Antibody mutations at the surface of a Chloroflexota cupin

The starting design is an antibody Fv modelled against a cupin type-2 domain-containing protein from Chloroflexota, whose sequence here may cover just one domain. All structures are computed, so every effect on binding is a prediction and none is a measurement.

Target sequence: MVHCTLSPGSISQAVRHKSVEELWFIIQGSGQFWRKNANDSTIVKIAKGTSLNIPKNVDFQFRNDGNIELVAIIVTIPPWPGNNEAITSKGPWEVRNLQ

Starting design: VH: EVQLVQSGAEVKKPGASVKVSCKASGYNIKYEEMYWVRQAPGQGLEWIGEIFPYDGEINFNEKFKSRATLTVDTSTSTAYLELSSLRSEDTAVYYCARSFLLDYWGQGTLVTVSS VL: DIQMTQSPSSLSASVGDRVTITCKASQNIDRWLAWFQQKPGKAPKGLIRSATYLESGVPSRFSGSGSGTDFTLTISSLQPEDFATYYCQQSYGSSWTFGQGTKVEIK

The predicted pose of the binder on its target:
């Protein structure tokens, strides 16, 4: 189980995971979440209480549209295998790291 | 590099309509909100509304809701603001701005309303 | 609508001065507050979002503080390129509003 945090106005690096599926539960904040499977691309709004899954090899990117940290609890299935699992991909948004 | 290039200045009579264009380059217009803001001469900034081209969602300042139309043509990467029933107080520079971050702005379009 | 009131409306300052601009909201807007800089004949430029977060490329002499109804933009040591008009903007409500602006002029 992993704790993920994104600062207000920030936009994550778009990635995909080669061997794990992820279950996400948003515990704080709000924003938008992009996923791409095969040729389909979707954006959904996320907020506290939102749950979603990311199958392996699905590209994803998320952004914090809110004024507080966006916080998610993530479960990987199977357990996280270590280095080199995340592969950089191209998403709809430019990466932004606000501090 | 991201650029927003707006249409040229316009002179209109009261009661007419104006349509201001904002051509986006350097990114995919479909995935970013587009905001419209105006500034009357010597005055501050006033938000008009926003459109998210991905799903077509539009939010307006209530002041403009009955007179303003926001559209985006993703095939030409161009956003449009149309303002109808113009009055002299609508004389302003009209700006488009990208994203909830308002990180890139067009150069502005002067609309003058006079008889 | 949420009214945003800036103080002062204008000020005169010298290069090197510490400048403080305030913004007061008519209701609690939490931290949904941004600051913009606008030079004559130019579009506004974002400085700070969420009350305190510095936008990319903005010099560290700029800082923001506050939450709720009272917010402050501070320029720790004014530079020649900082003479401009500054606006606060709330994004808490469904209709965004700007403060009336604060013009910073050369003394």
């Amino acid at each position: 189980m992993v704790h993920c945090t994104l600062s207000p106005g920030s936009i994550s690096q778009a990635v995909r995971h080669k061997s794990v599926e992820e279950l996400w539960f948003i515990i704080q904040g709000s924003g938008q979440f992009w996923r791409k499977n095969a040729n389909d691309s979707t954006i959904v709004k996320i907020a506290k209480g939102t749950s979603l899954n990311i199958p392996k090899n699905v590209d994803f990117q998320f952004r914090n549209d809110g004024n507080i940290e966006l916080v998610a609890i993530i479960v990987t299935i199977p357990p996280w295998p270590g280095n080199n699992e995340a592969i950089t991909s191209k998403g709809p948004w430019e990466v932004r790291n606000l501090q | 590099e991201v650029q927003l290039v707006q249409s040229g200045a316009e002179v209109k009579k009261p009661g007419a309509s104006v349509k201001v264009s904002c051509k986006a380059s350097g990114y995919n217009i479909k995935y970013e909100e587009m905001y419209w803001v105006r500034q009357a001469p010597g005055q501050g900034l006033e938000w008009i509304g926003e459109i998210f081209p991905y799903d077509g969602e539009i939010n307006f300042n209530e002041k403009f809701k009955s007179r303003a139309t926001l559209t985006v043509d993703t095939s030409t990467s161009t956003a449009y603001l149309e303002l109808s029933s113009l009055r002299s107080e609508d004389t302003a520079v009209y700006y488009c701005a990208r994203s909830f971050l308002l990180d890139y702005w067009g150069q502005g379009t002067l609309v003058t309303v006079s008889s | 609508d949420i009214q945003m009131t800036q103080s002062p409306s204008s000020l005169s300052a010298s290069v090197g001065d510490r400048v403080t601009i305030t913004c007061k909201a008519s209701q609690n807007i939490d931290r949904w507050l941004a600051w913009f800089q606008q030079k004559p004949g130019k579009a506004p430029k974002g400085l700070i979002r969420s009350a305190t977060y510095l936008e990319s490329g903005v010099p560290s002499r700029f800082s923001g503080s506050g939450s709720g109804t009272d917010f402050t933009l501070t320029i720790s040591s004014l530079q020649p390129e900082d003479f401009a008009t500054y606006y606060c903007q709330q994004s808490y409500g469904s209709s965004w509003t700007f403060g009336q602006g604060t013009k910073v002029e050369i003394k």

The prefixes H: and L: mark the antibody's heavy and light chains, and residues without a prefix belong to the target. Numbering runs sequentially along each chain.

The Fv sits across a patch of strands and loops. Its heavy chain covers Ile43, Pro92 and the stretch from Arg63 to Asp65, and forms salt bridges with Lys45, Arg63, Glu94 and Arg96. Its light chain also pairs with Arg96 and rests on loops at Pro8, Gly66, Asn67, Leu98 and Gln99. Each round mutates the best design so far, called the template, and is compared with it.

1. What does a larger ring do in CDR-H3? H:F100W gives a predicted loss. H:Phe100 lies against Gly9, Arg63, Asn64 and Asp65, whereas the tryptophan variant cannot be placed on the target with confidence. Its bulk may be awkward here, but without a reliable structure that remains a guess. The starting design stays as the template.

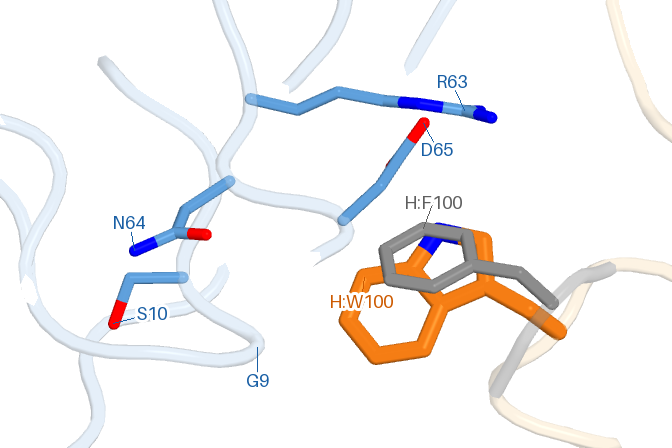
H:F100W near target Gly9, Ser10, Arg63, Asn64 and Asp65, with the old side chain gray, the new one orange and the target's residues blue. Only one of the repeated predictions is pictured each time, with dashes for its possible hydrogen bonds; the discussion ignores those that don't recur across predictions.

2. What happens when a ring in CDR-H2 acquires a hydroxyl? H:F52Y improves predicted binding. H:Phe52 only grazes Gln32 and Ile43, while tyrosine packs against Gln32 and hydrogen-bonds to it. A glutamine amide can both donate and accept hydrogen bonds, so it is a natural partner for the hydroxyl. Elsewhere, L:Tyr53 picks up contact with Ser7, and H:Asp103 no longer sits near the like-charged Glu94, which may also help. The mutation joins the template.

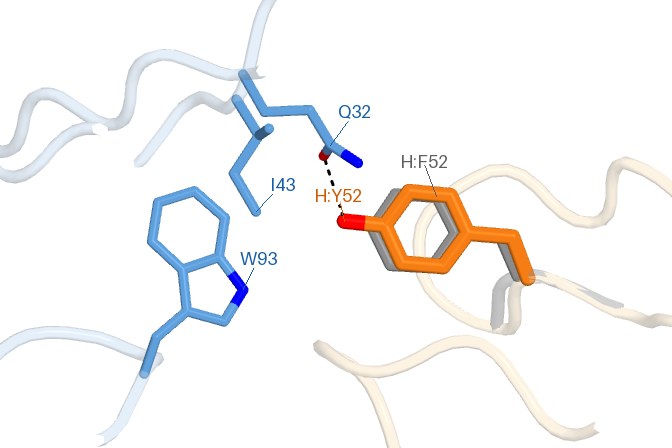
H:F52Y with target Gln32, Ile43 and Trp93.

3. How does a small polar residue compare with tryptophan in CDR-L1? With L:W32S, the modelled interaction gets stronger. L:Trp32 rests on Gly66 and Asn67 in a target loop. Serine gives up Gly66 but still touches Asn67 and now hydrogen-bonds to it. L:Ser50 also gains a hydrogen bond to Asn67, while L:Arg31 loses its contact there. This asparagine seems better served by short polar partners than by a broad aromatic face. Serine is carried forward.

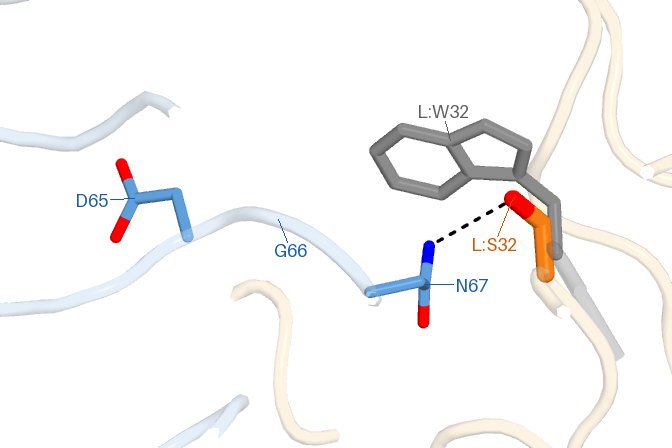
L:W32S beside target Asp65, Gly66 and Asn67.

4. What follows from trading a positive charge for a ring at the base of CDR-H3? H:R98Y brings a large predicted loss. H:Arg98 forms a salt bridge with Glu94, which the neutral tyrosine cannot replace, and the new ring merely brushes Arg96. An unfavorable approach between H:Glu32 and Glu94 also disappears, evidently without making up the difference. The likely lesson is that Glu94 needs a positive partner, and the template keeps its arginine.

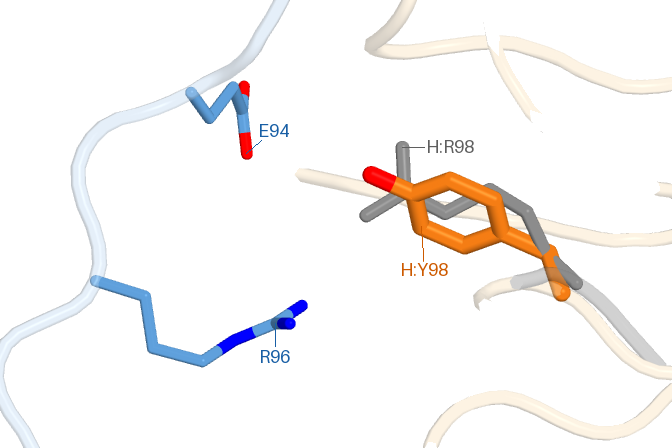
H:R98Y with target Glu94 and Arg96.

5. Does it matter whether the residue facing Gly9 and Arg96 is polar? After H:L101Q, predicted binding is essentially unchanged. H:Leu101 in CDR-H3 packs against both residues. Glutamine preserves that packing and adds hydrogen bonds to Arg96 and the backbone of Gly9. Why no gain? A polar group must shed water to enter an interface, and the new bonds may only repay that cost. Leucine stays.

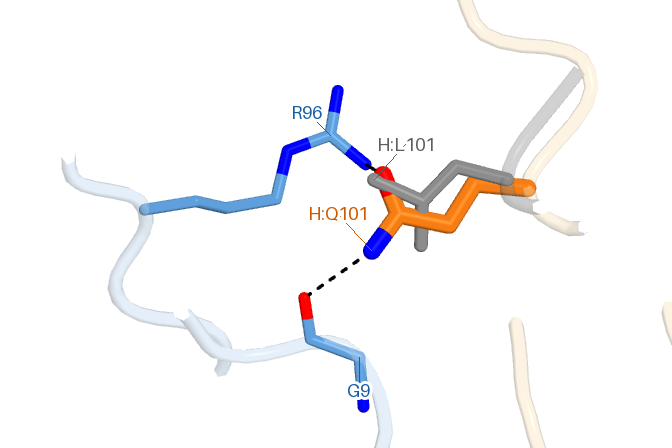
H:L101Q with target Gly9 and Arg96.

6. What does a hydrophobic side chain do at the end of CDR-L2? The L:S56L variant is a better predicted binder. L:Ser56 hardly reaches the target's Leu98, but leucine is long enough to pack against it. Bringing nonpolar side chains together shields both from water, a plausible source of the gain. The template now carries H:F52Y+L:W32S+L:S56L.

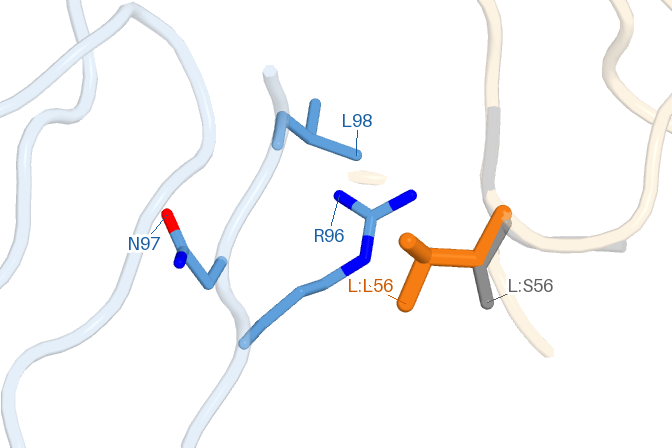
L:S56L beside target Arg96, Asn97 and Leu98.

7. How does the larger CDR-H3 ring fare on this template? This time H:F100W leaves predicted binding about level. Tryptophan keeps phenylalanine's contacts with Gly9 and Asp65, exchanges Arg63 and Asn64 for Gly66, and hydrogen-bonds to Asp65. Elsewhere, L:Arg49 gains a hydrogen bond to the backbone of Pro8, and H:Glu33 loses one to Gln32. These changes appear to cancel, so phenylalanine remains. The contrast with round 1 suggests that a mutation's effect depends on its surroundings, though we cannot say which intervening change matters.

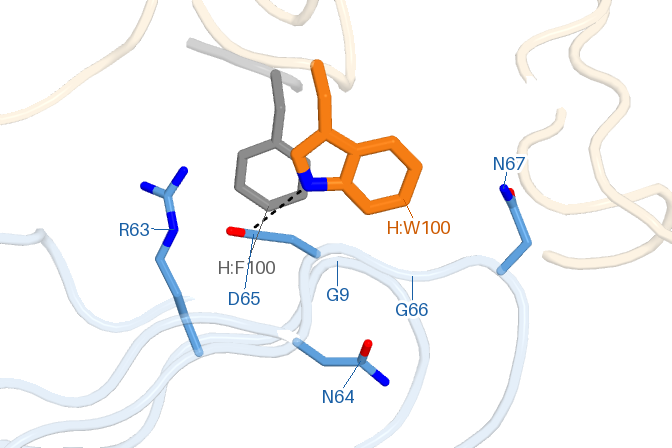
H:F100W with target Gly9, Arg63, Asn64, Asp65, Gly66 and Asn67.

8. What happens when a CDR-H2 tyrosine gives up its hydroxyl? H:Y54F reduces predicted binding. H:Tyr54 packs on Ile43 and hydrogen-bonds to the backbone of that strand residue. Phenylalanine still covers Ile43 and also touches Thr42, but its side chain cannot make the bond. Extra packing apparently does not substitute for satisfying the backbone, and the tyrosine is retained.

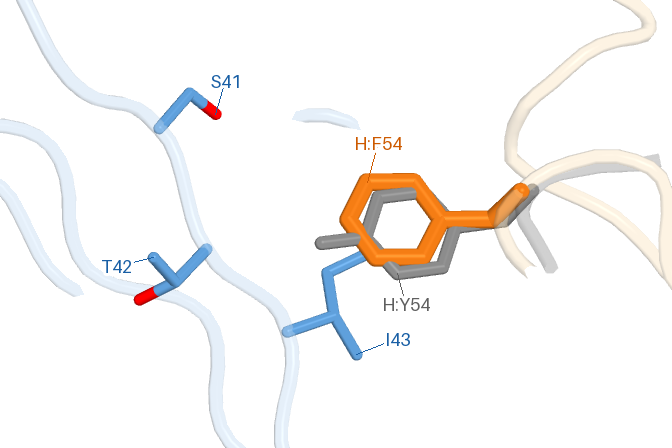
H:Y54F alongside target Ser41, Thr42 and Ile43.

9. How does a different polar ring behave opposite Gln32? H:Y52H makes a poorer predicted binder. H:Tyr52 both packs against Gln32 and hydrogen-bonds to it, while histidine holds no lasting contact with the target. Histidine can form hydrogen bonds, but it is shorter. Taken with the original phenylalanine, this suggests that the position needs both reach and a polar tip. The template keeps tyrosine.

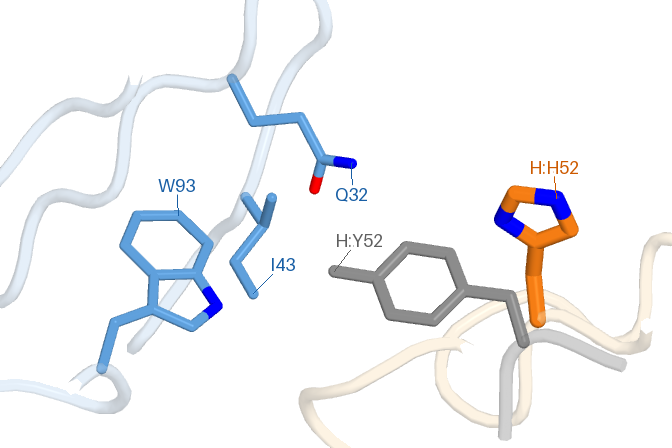
H:Y52H with target Gln32, Ile43 and Trp93.

10. What if a flexible, charged side chain replaces the tyrosine in CDR-H1? H:Y31R sharply reduces predicted binding. H:Tyr31 lies against Ile43 and Pro92, with a backbone hydrogen bond linking it to Trp93. The arginine variant has no reliably modelled position on the target, so its contacts are unknown. A flat ring probably suits these nonpolar neighbors much better than a charge does, and the mutation is dropped.

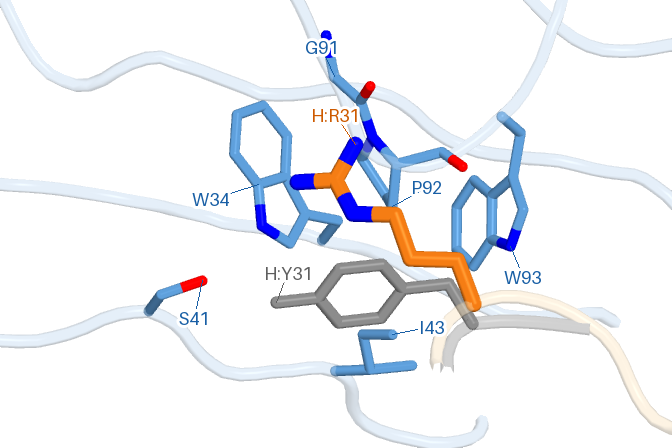
H:Y31R, with the variant overlaid on the earlier design's pose, near target Trp34, Ser41, Ile43, Gly91, Pro92 and Trp93.

11. What comes of presenting a hydroxyl to Asn67 on a ring? With L:S32Y, the modelled interaction gets much weaker. L:Ser32 touches Asn67 and hydrogen-bonds to it, whereas tyrosine keeps only the packing, presumably because its hydroxyl lies too far out. Neither tryptophan nor tyrosine makes the bond here, which points to a preference for a short polar residue. The contacts alone do not fully explain so large a drop. Serine stays.

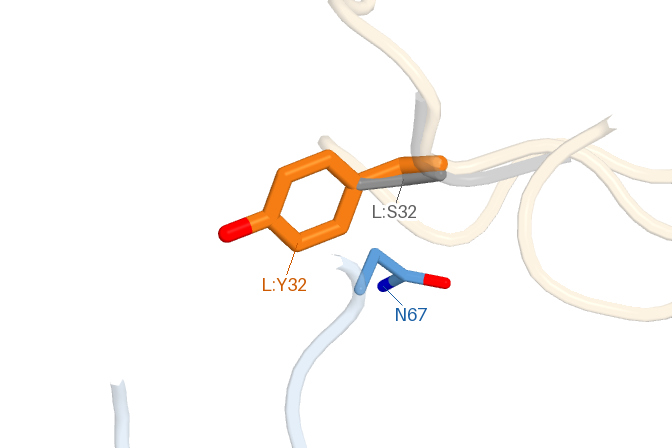
L:S32Y next to target Asn67.

12. How does a smaller ring sit between Pro8 and Gln99? The result of L:Y53H is a predicted loss. L:Tyr53 in CDR-L2 packs against both residues. Histidine holds on to Pro8 but swaps the packing on Gln99 for a hydrogen bond to its backbone. The like charges of L:Arg49 and Arg96 also cease to be close. Those changes sound helpful, so the broader tyrosine surface probably counts for more, and it remains in the template.

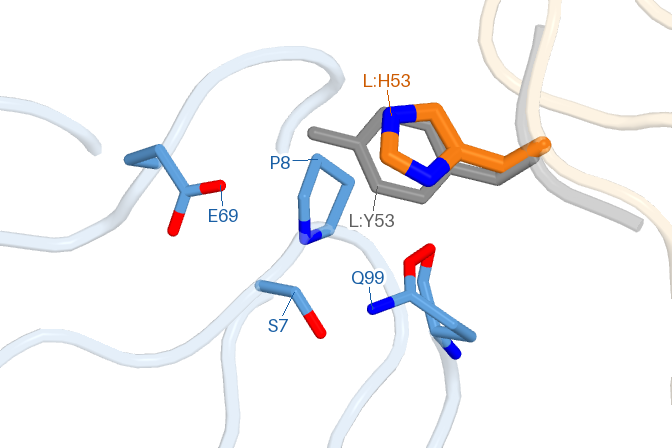
L:Y53H with target Ser7, Pro8, Glu69 and Gln99.

13. What does histidine do against the Ile43 strand? Predicted binding falls with H:Y54H. The new ring packs on Ile43, as H:Tyr54 does, but lacks the hydrogen bond to its backbone. Phenylalanine and histidine thus give up the same bond and both fare worse, which supports the inference that tyrosine's hydroxyl is well placed. The template is unchanged.

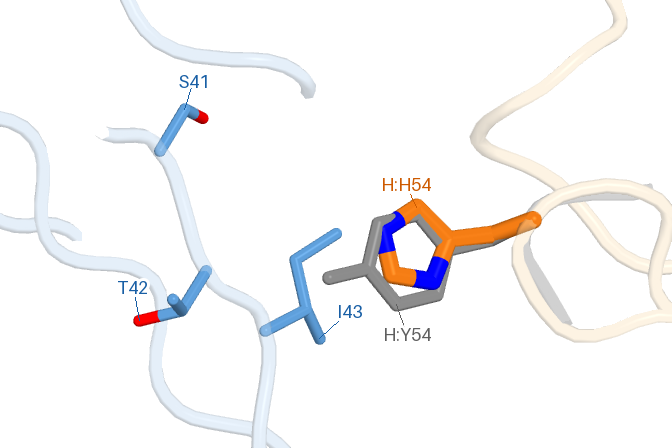
H:Y54H alongside target Ser41, Thr42 and Ile43.

14. What is the effect of swapping a CDR-L2 leucine for glutamine? L:L54Q makes little difference to predicted binding. L:Leu54 only skims the target's Leu98, and glutamine does the same. With so little contact, the target probably has no way to distinguish their chemistry. The mutation is not adopted.

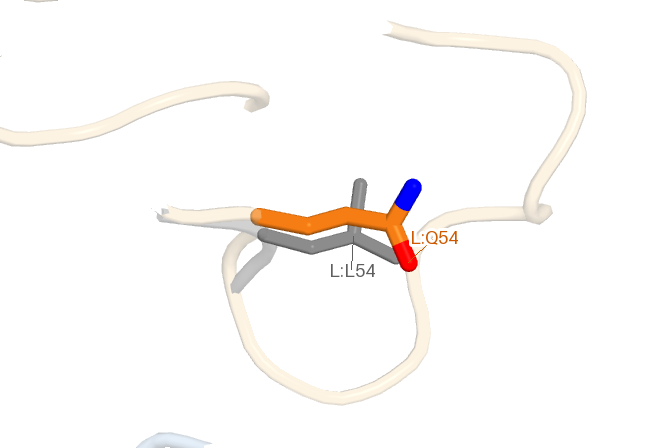
A close-up of L:L54Q, with no target residue near enough to be drawn.

15. What does an added methyl group do beside Asn67? L:S50T weakens the modelled interaction. L:Ser50 in CDR-L2 packs against Pro8 and Asn67 and hydrogen-bonds to the latter. Threonine keeps the packing but loses the bond, perhaps because its branch turns the hydroxyl away. A new contact between L:Tyr53 and Leu98 does not compensate, and serine is kept.

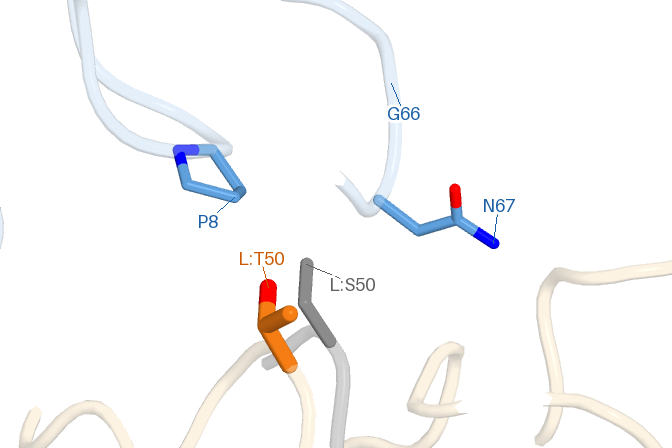
L:S50T with target Pro8, Gly66 and Asn67.

The best design overall is H:F52Y+L:W32S+L:S56L. It is a far better predicted binder than the starting design, although confidence in its modelled interface is only moderate.

Final design: VH: EVQLVQSGAEVKKPGASVKVSCKASGYNIKYEEMYWVRQAPGQGLEWIGEIYPYDGEINFNEKFKSRATLTVDTSTSTAYLELSSLRSEDTAVYYCARSFLLDYWGQGTLVTVSS VL: DIQMTQSPSSLSASVGDRVTITCKASQNIDRSLAWFQQKPGKAPKGLIRSATYLELGVPSRFSGSGSGTDFTLTISSLQPEDFATYYCQQSYGSSWTFGQGTKVEIK

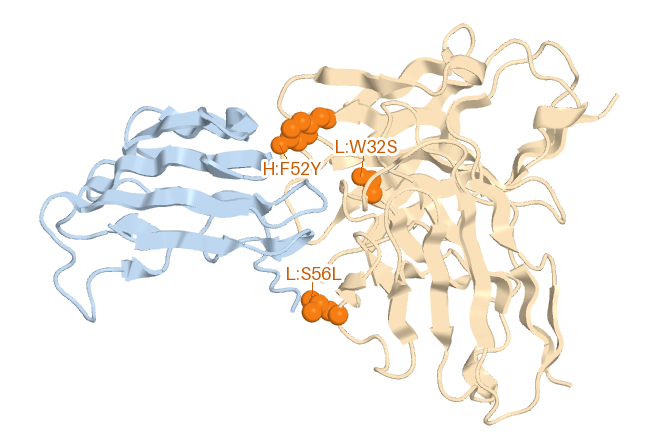
The whole final complex, with the target pale blue, the binder pale orange and the side chains that differ from the start as orange spheres.

So what does this target want? On the heavy chain, the predictions favor an aromatic ring at H:31 against Ile43 and Pro92, arginine at H:98 for Glu94, and tyrosines at H:52 and H:54, whose hydroxyls reach Gln32 and the Ile43 backbone. On the light chain, they favor small serines at L:32 and L:50 to bond with Asn67, a broad ring at L:53 across Pro8 and Gln99, and a hydrophobic side chain at L:56 for Leu98. Acidic partners for Lys45, Arg63 and Arg96 persist in the final model, but were never varied.

Glutamine is tolerated at H:101 and L:54, while tryptophan at H:100 offers at best no predicted gain. The predictions argue against putting arginine at H:31, removing the charge at H:98, shortening the tyrosines at H:52, H:54 or L:53 to histidine, and enlarging the serines around Asn67. A hydrogen bond appears to help most when the side chain has the right length and shape to make it while still packing against the same residue.